Q: The target is a DUF124 domain-containing protein from Reyranella sp., and the binder is a nanobody.

Target: MQYLGALRGEGTLVGSDGQSFGHVDYDIDGFVSHTKEVVGSGELQMPPEALDLAFGRTDLVLQTEGGLSLALRFSGKRLANGSGAAHVDITAGLPPRQKWRRR

Starting design: QVQLQESGGGSVQAGGSLKLSCAASGRTSSIYSIGWFRQAPGQDREFVATILWNGDTYYADSVKGRFTISRDNAKNTGYLQMNSLKPEDTAVYYCAAAEYRAVGSERRFKYWGQGTQVTVSS

Structure prediction before any mutation:
């Protein structure tokens, strides 16, 4: 897969039912998938209590301060109890491959 | 808890090939991602390639088609085959590892080797 670069910033995690899970810091790697789509994977950091409520949901969108709406799924197991960190896959909403920094 | 040691660096002429190795020791069962980064003098460390436990591979655009990353999970060793080397590939090459999926953001890699010099002469 072709690596496109990283996006790092802040946003709000929301569900399709309108529930907000609050503030999130994110750090996402972007790449071109085998199907030629721009997808990503990375890590969220958020309050542990909010993460407990959100973890495992399949309807989540990260609304970034930069104006992106990133569809995401948690990947792997819930980390240690009380952790605010989670690993995620980004399935939609990333910038087109031409808008990433070349590096 | 995990130690990484690079080997295989050296000097070659432009157009040549080198194969780097990254031997892991310690709690190697926790390694999911093995990555290679490089740093030329006066420049920031940059992503080269990553391989995941499941075999998925990722490359920087500058090396795609010339470099091939691989791993031997039984030996806890990662490899970087570098073909068609150019003078701009001259750098210290670092092996890195993560316990989770990490691709090209160096902040996500927890373990780092000490680096091996690659020098490509024209």

How does this design sit on the target?

A: Every structure and every outcome described here is a computational prediction, not an experimental measurement. Numbering runs sequentially along each chain, with no antibody scheme.

The binder's CDR3 loop lies across the target's strands. Its Y100 rests against target L79 and H87, and its R101 forms a salt bridge with target D89. The backbones of binder V103, G104 and S105 hydrogen-bond to target D29, while binder R107 and R108 lie against target D27. In CDR2, binder T57, Y58 and Y59 meet the target's N-terminus.

Q: Trial 1 makes the binder mutations Y59F and K110H. What happens?

A: The modelled interface improves, and this becomes the incumbent, the design that further mutations build on. F59 loses the hydroxyl but keeps its backbone hydrogen bonds to target M1 and Y3, and position 110 has no stable contact before or after. Binder V103 gains contact with target F31, while G104 loses a bond to target Y3. Neither mutation can be credited alone.

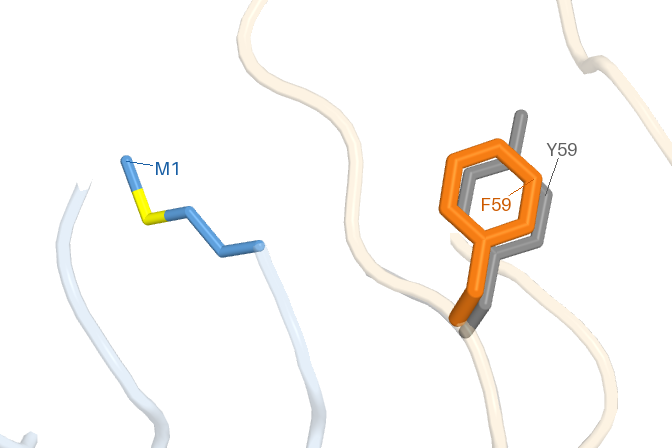
Y59F beside target M1, with the old side chain gray, the new one orange and the target blue. Here and below, any dashes link polar atoms that lie close in one sampled model; the text goes by what most predictions agree on, which may be fewer bonds.

Q: What about R101F in trial 2?

A: It is strongly disfavored by the calculation. Arginine lies against target S41 and pairs with D89, whereas the variant cannot be placed reliably. Phenylalanine has no charge to offer that aspartate, a likely reason.

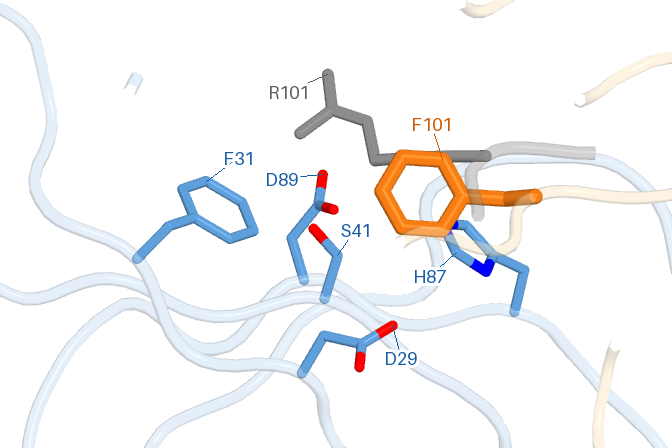
R101F among target D29, F31, S41, H87 and D89.

Q: Trial 3 combines T57A and S105I. How does it fare?

A: By the model, it is far less likely to bind. Binder T57 bonds to target M1, and S105 to target Y3 and D29, both through the backbone. No dependable pose remains. A bulky isoleucine may crowd the loop, but the two effects cannot be separated.

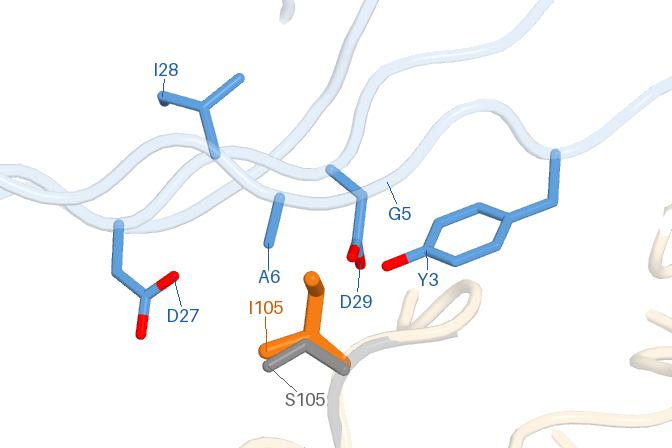
S105I overlaid on the incumbent's pose, near target Y3, D27 and D29.

Q: And Y100S with V103T in trial 4?

A: The modelled interface deteriorates sharply, leaving the binder's position uncertain. Serine removes the ring that meets target L79 and H87, and threonine puts a hydroxyl where valine touches target Y3, D29 and F31. Either loss of nonpolar surface could matter.

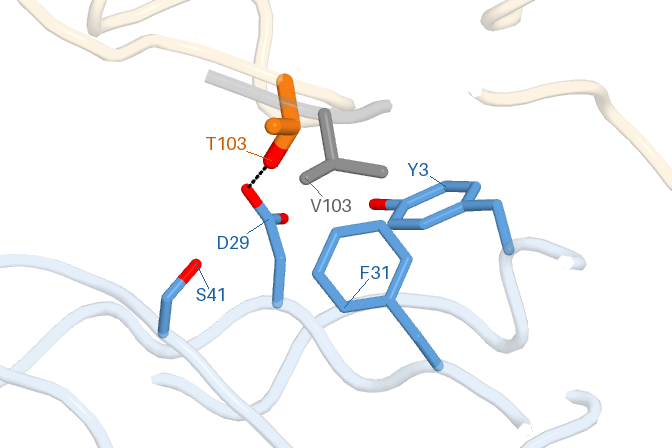
V103T with target Y3, D29, F31 and S41.

Q: What does R108L do in trial 5?

A: The modelled interaction gets much stronger, making this the incumbent. Arginine contacts target D27 and G42 and forms a salt bridge with D29; leucine fits against D27, D29, G42 and E43. Binder R101 gains hydrogen bonds to target S41 and H87, and S105 gains one to target R8, although binder R107 loses its salt bridge to D27. Despite the acidic surroundings, a compact side chain seems to seat the loop better than a long, charged one.

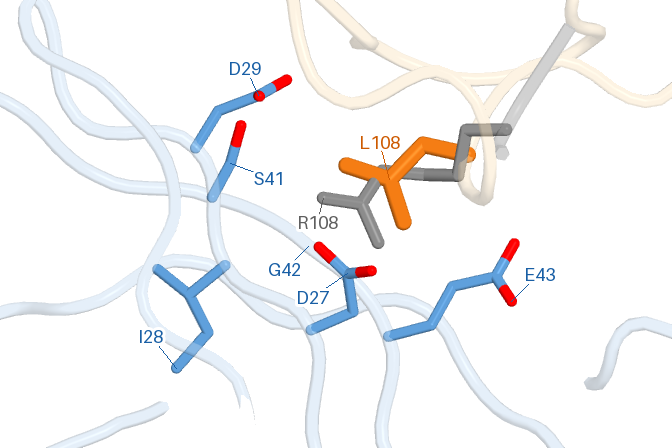
R108L with target D27, D29, G42 and E43.

Q: Trial 6 is G104T. What is the prediction?

A: It is expected to hurt badly. Glycine's backbone bonds to target D29, and with threonine no convincing arrangement emerges. The loop may need glycine's small size or its unusual range of backbone angles.

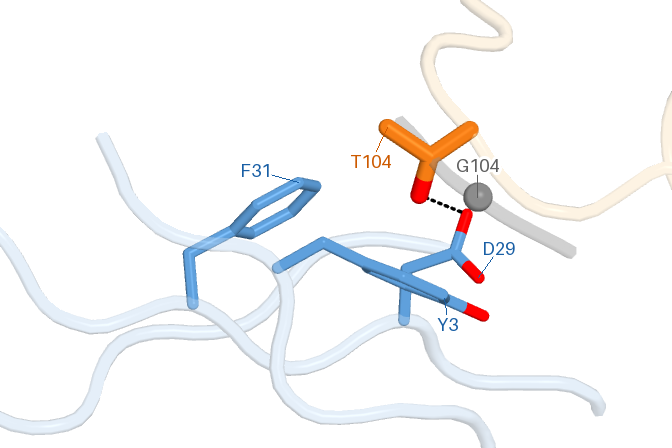
G104T near target Y3, D29 and F31.

Q: How about G104P and E106I in trial 7?

A: The calculation heavily disfavors the pair and finds no trustworthy pose. Binder E106 only grazes target R8, while G104 bonds to target D29. Proline restricts the backbone and lacks an amide hydrogen, making it the likelier cause, though this is not isolated.

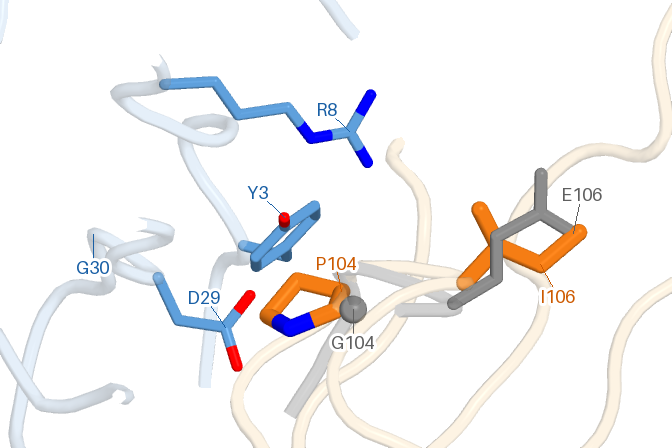
G104P and E106I overlaid on the incumbent's pose, near target Y3, R8 and D29.

Q: And G104R in trial 8?

A: This variant is much less likely to bind, by the model. Arginine could in principle pair with target D29, but no settled pose replaces glycine's backbone contact. That again suggests a limit on space or backbone shape.

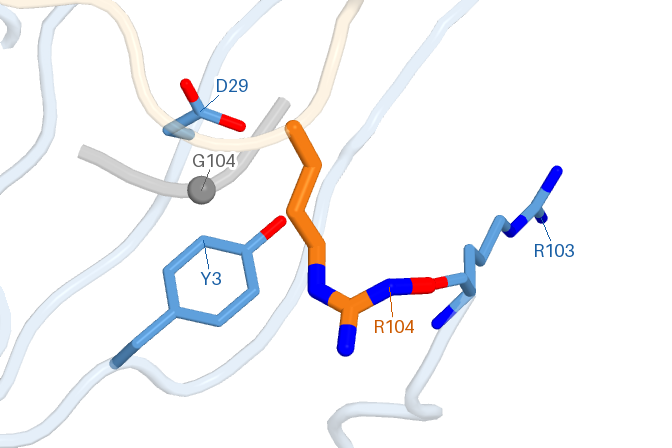
G104R with the target's Y3, D29 and R103.

Q: What comes of S105T in trial 9?

A: The modelled interaction is about unchanged, so the incumbent keeps serine. Threonine still bonds to target Y3 and D29, but drops serine's bonds to R8 and D27. Binder Y58 gains contact with target Q2, and R101 loses its bond to target S41. Either small hydroxyl side chain appears to fit.

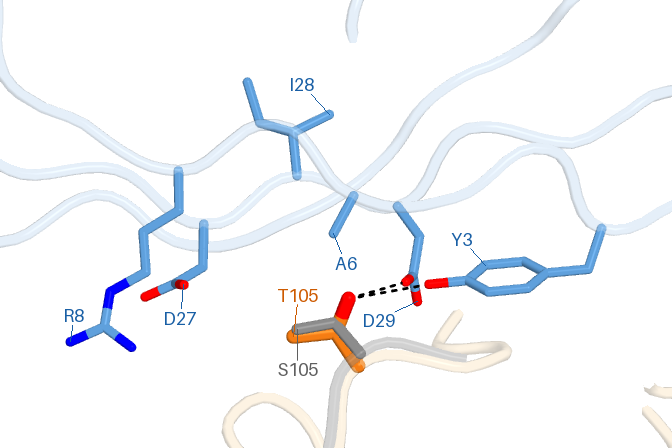
S105T among target Y3, R8, D27 and D29.

Q: Trial 10 pairs Y100R with R101F. What follows?

A: The modelled interaction gets far weaker. R100 keeps tyrosine's contact with target H87 but not those with G76, K77 and L79. F101 still touches target F31, S41 and H87, yet lacks the D89 salt bridge and S41 hydrogen bond. R101F is damaging alone in trial 2, so it could account for the drop.

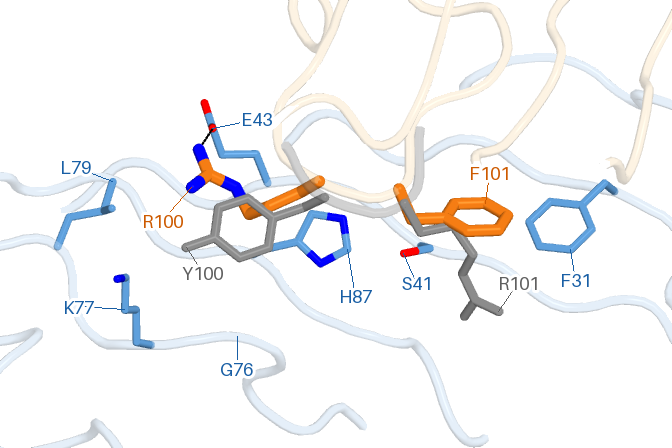
Y100R and R101F with target F31, S41, K77, L79 and H87.

Q: What about Y100G and L108Y in trial 11?

A: Together they are expected to hurt greatly. Glycine removes the side chain that reaches target G76, K77, L79 and H87, and tyrosine may be too large for leucine's place over target G42. With no reliable structure for the variant, both explanations are tentative.

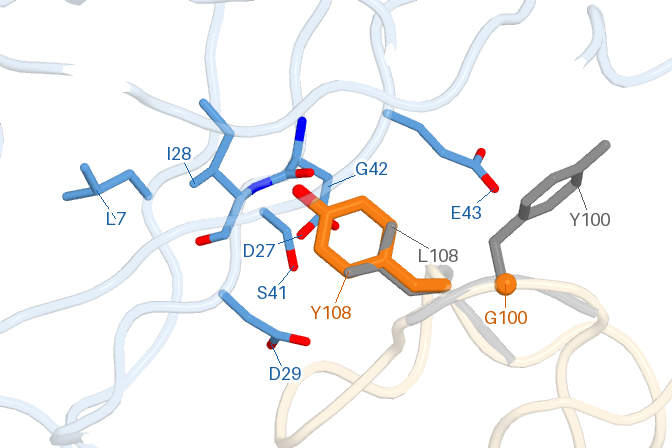
Y100G and L108Y overlaid on the incumbent's pose, with target D27, D29, G42 and E43.

Q: Trial 12 makes Y100D and G104S. How does that go?

A: The modelled interface deteriorates severely, and the pose is unresolved. Aspartate cannot supply tyrosine's broad surface against target L79 and H87. Serine replaces the glycine bonded to target D29, which may be enough by itself, given the other mutations there.

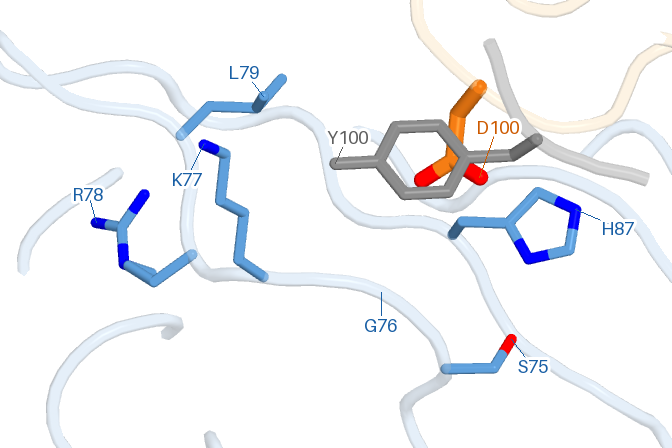
Y100D near target G76, K77, L79 and H87.

Q: And V103S in trial 13?

A: The calculation disfavors it by a wide margin. Serine keeps valine's contacts with target Y3 and D29, including the backbone bond, but loses F31. Binder R101 also loses its bond to target S41, and L108 its contact with target D27. Valine's nonpolar bulk probably steadies the surrounding loop.

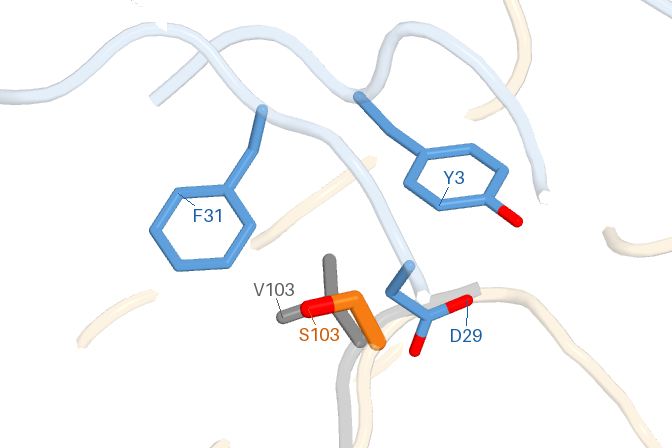
V103S with target Y3, D29 and F31.

Q: What do S105D and L108Q do in trial 14?

A: They make binding far less likely, by the model, with no clear placement on the target. Aspartate brings negative charge to where serine bonds with target D27 and D29, and glutamine makes leucine's neighboring contact polar. Repulsion is plausible, but either mutation could be responsible.

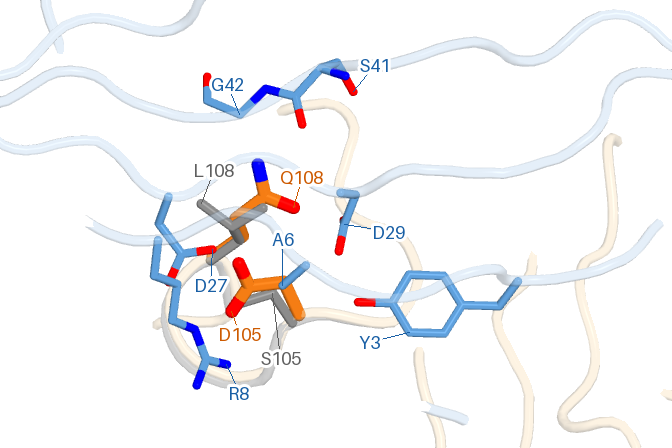
S105D and L108Q overlaid on the incumbent's pose, near target R8, D27, D29 and G42.

Q: Trial 15 combines F59L and Y100R. What is the result?

A: The pair is favored by the calculation and becomes the incumbent. L59 gives up the backbone bonds to target M1 and Y3 and merely brushes M1. R100 loses tyrosine's contacts with target G76 and L79, but still rests on H87 and bonds to the K77 backbone. These contacts do not explain the gain.

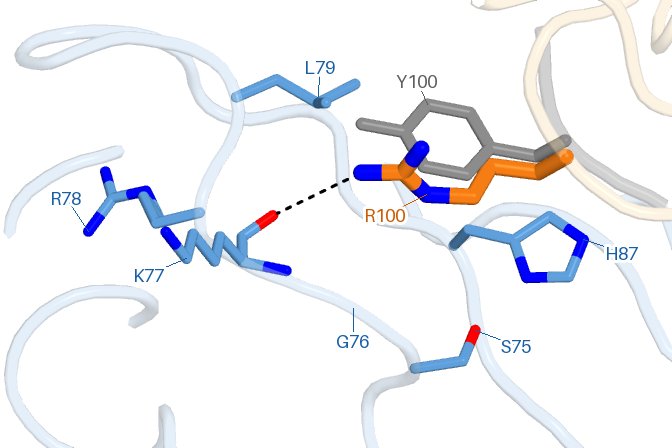
Y100R beside target G76, K77, L79 and H87.

Q: What happens with L59F in trial 16?

A: The modelled interface holds about level, and the incumbent stays. Phenylalanine restores a backbone bond to target M1, and binder H110 gains contact with target L79. Since reversing the mutation at 59 matters so little, Y100R probably supplies the gain in trial 15.

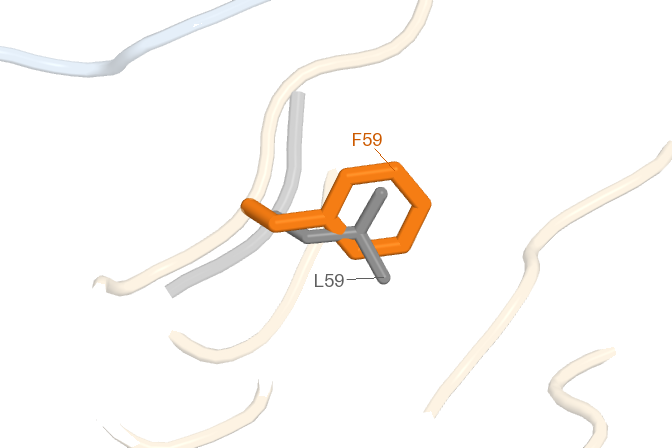
L59F, with no target residue close enough to draw.

Q: And I34M with L59F in trial 17?

A: They are expected to make little difference, so neither is kept. Binder position 34, in CDR1, has no lasting target contact with either side chain. L59 only skims target M1, and F59 is similarly marginal against M1 and Y3.

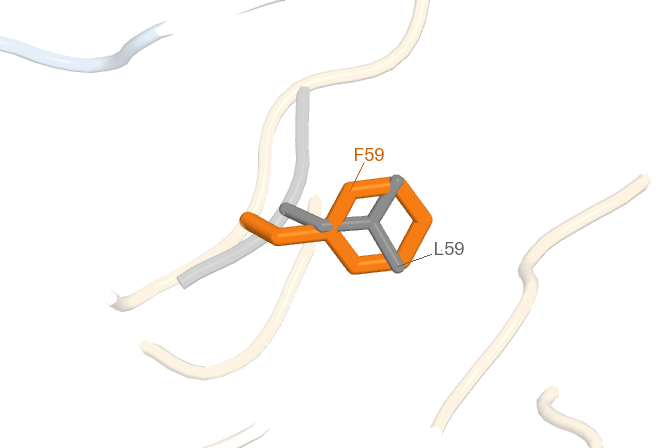
L59F, with no target residue within drawing distance.

Q: Which design comes out best overall?

A: The incumbent from trial 15, which carries Y59L, Y100R, R108L and K110H. Its modelled interaction is much stronger than the starting design's, and its interface is predicted with confidence.

Final design: QVQLQESGGGSVQAGGSLKLSCAASGRTSSIYSIGWFRQAPGQDREFVATILWNGDTYLADSVKGRFTISRDNAKNTGYLQMNSLKPEDTAVYYCAAAERRAVGSERLFHYWGQGTQVTVSS

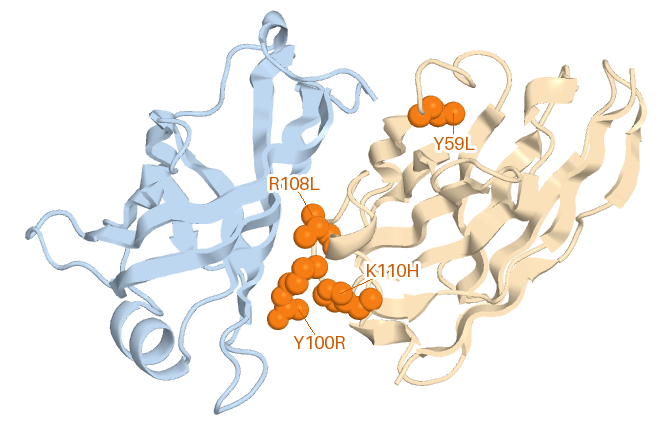
The final complex, with the target pale blue, the binder pale orange and the side chains that differ from the start as orange spheres.

Q: What does this target want from a binder?

A: The predictions favor a CDR3 that lays its backbone against target D29, with nonpolar valine at 103 reaching target F31, glycine at 104, and serine or threonine at 105. They favor leucine over arginine at binder 108, even among acidic neighbors. Arginine suits binder 101, where it pairs with target D89, and apparently also 100, beside target K77 and H87. CDR2 meets the target's N-terminus through T57 and Y58, while position 59 is tolerant.

The calculations argue against replacing binder G104, exchanging R101 for phenylalanine, or making 103 small and polar. Bulk or negative charge at 105, tyrosine or glutamine at 108, and short side chains at 100 also look risky, though that evidence comes only from paired mutations.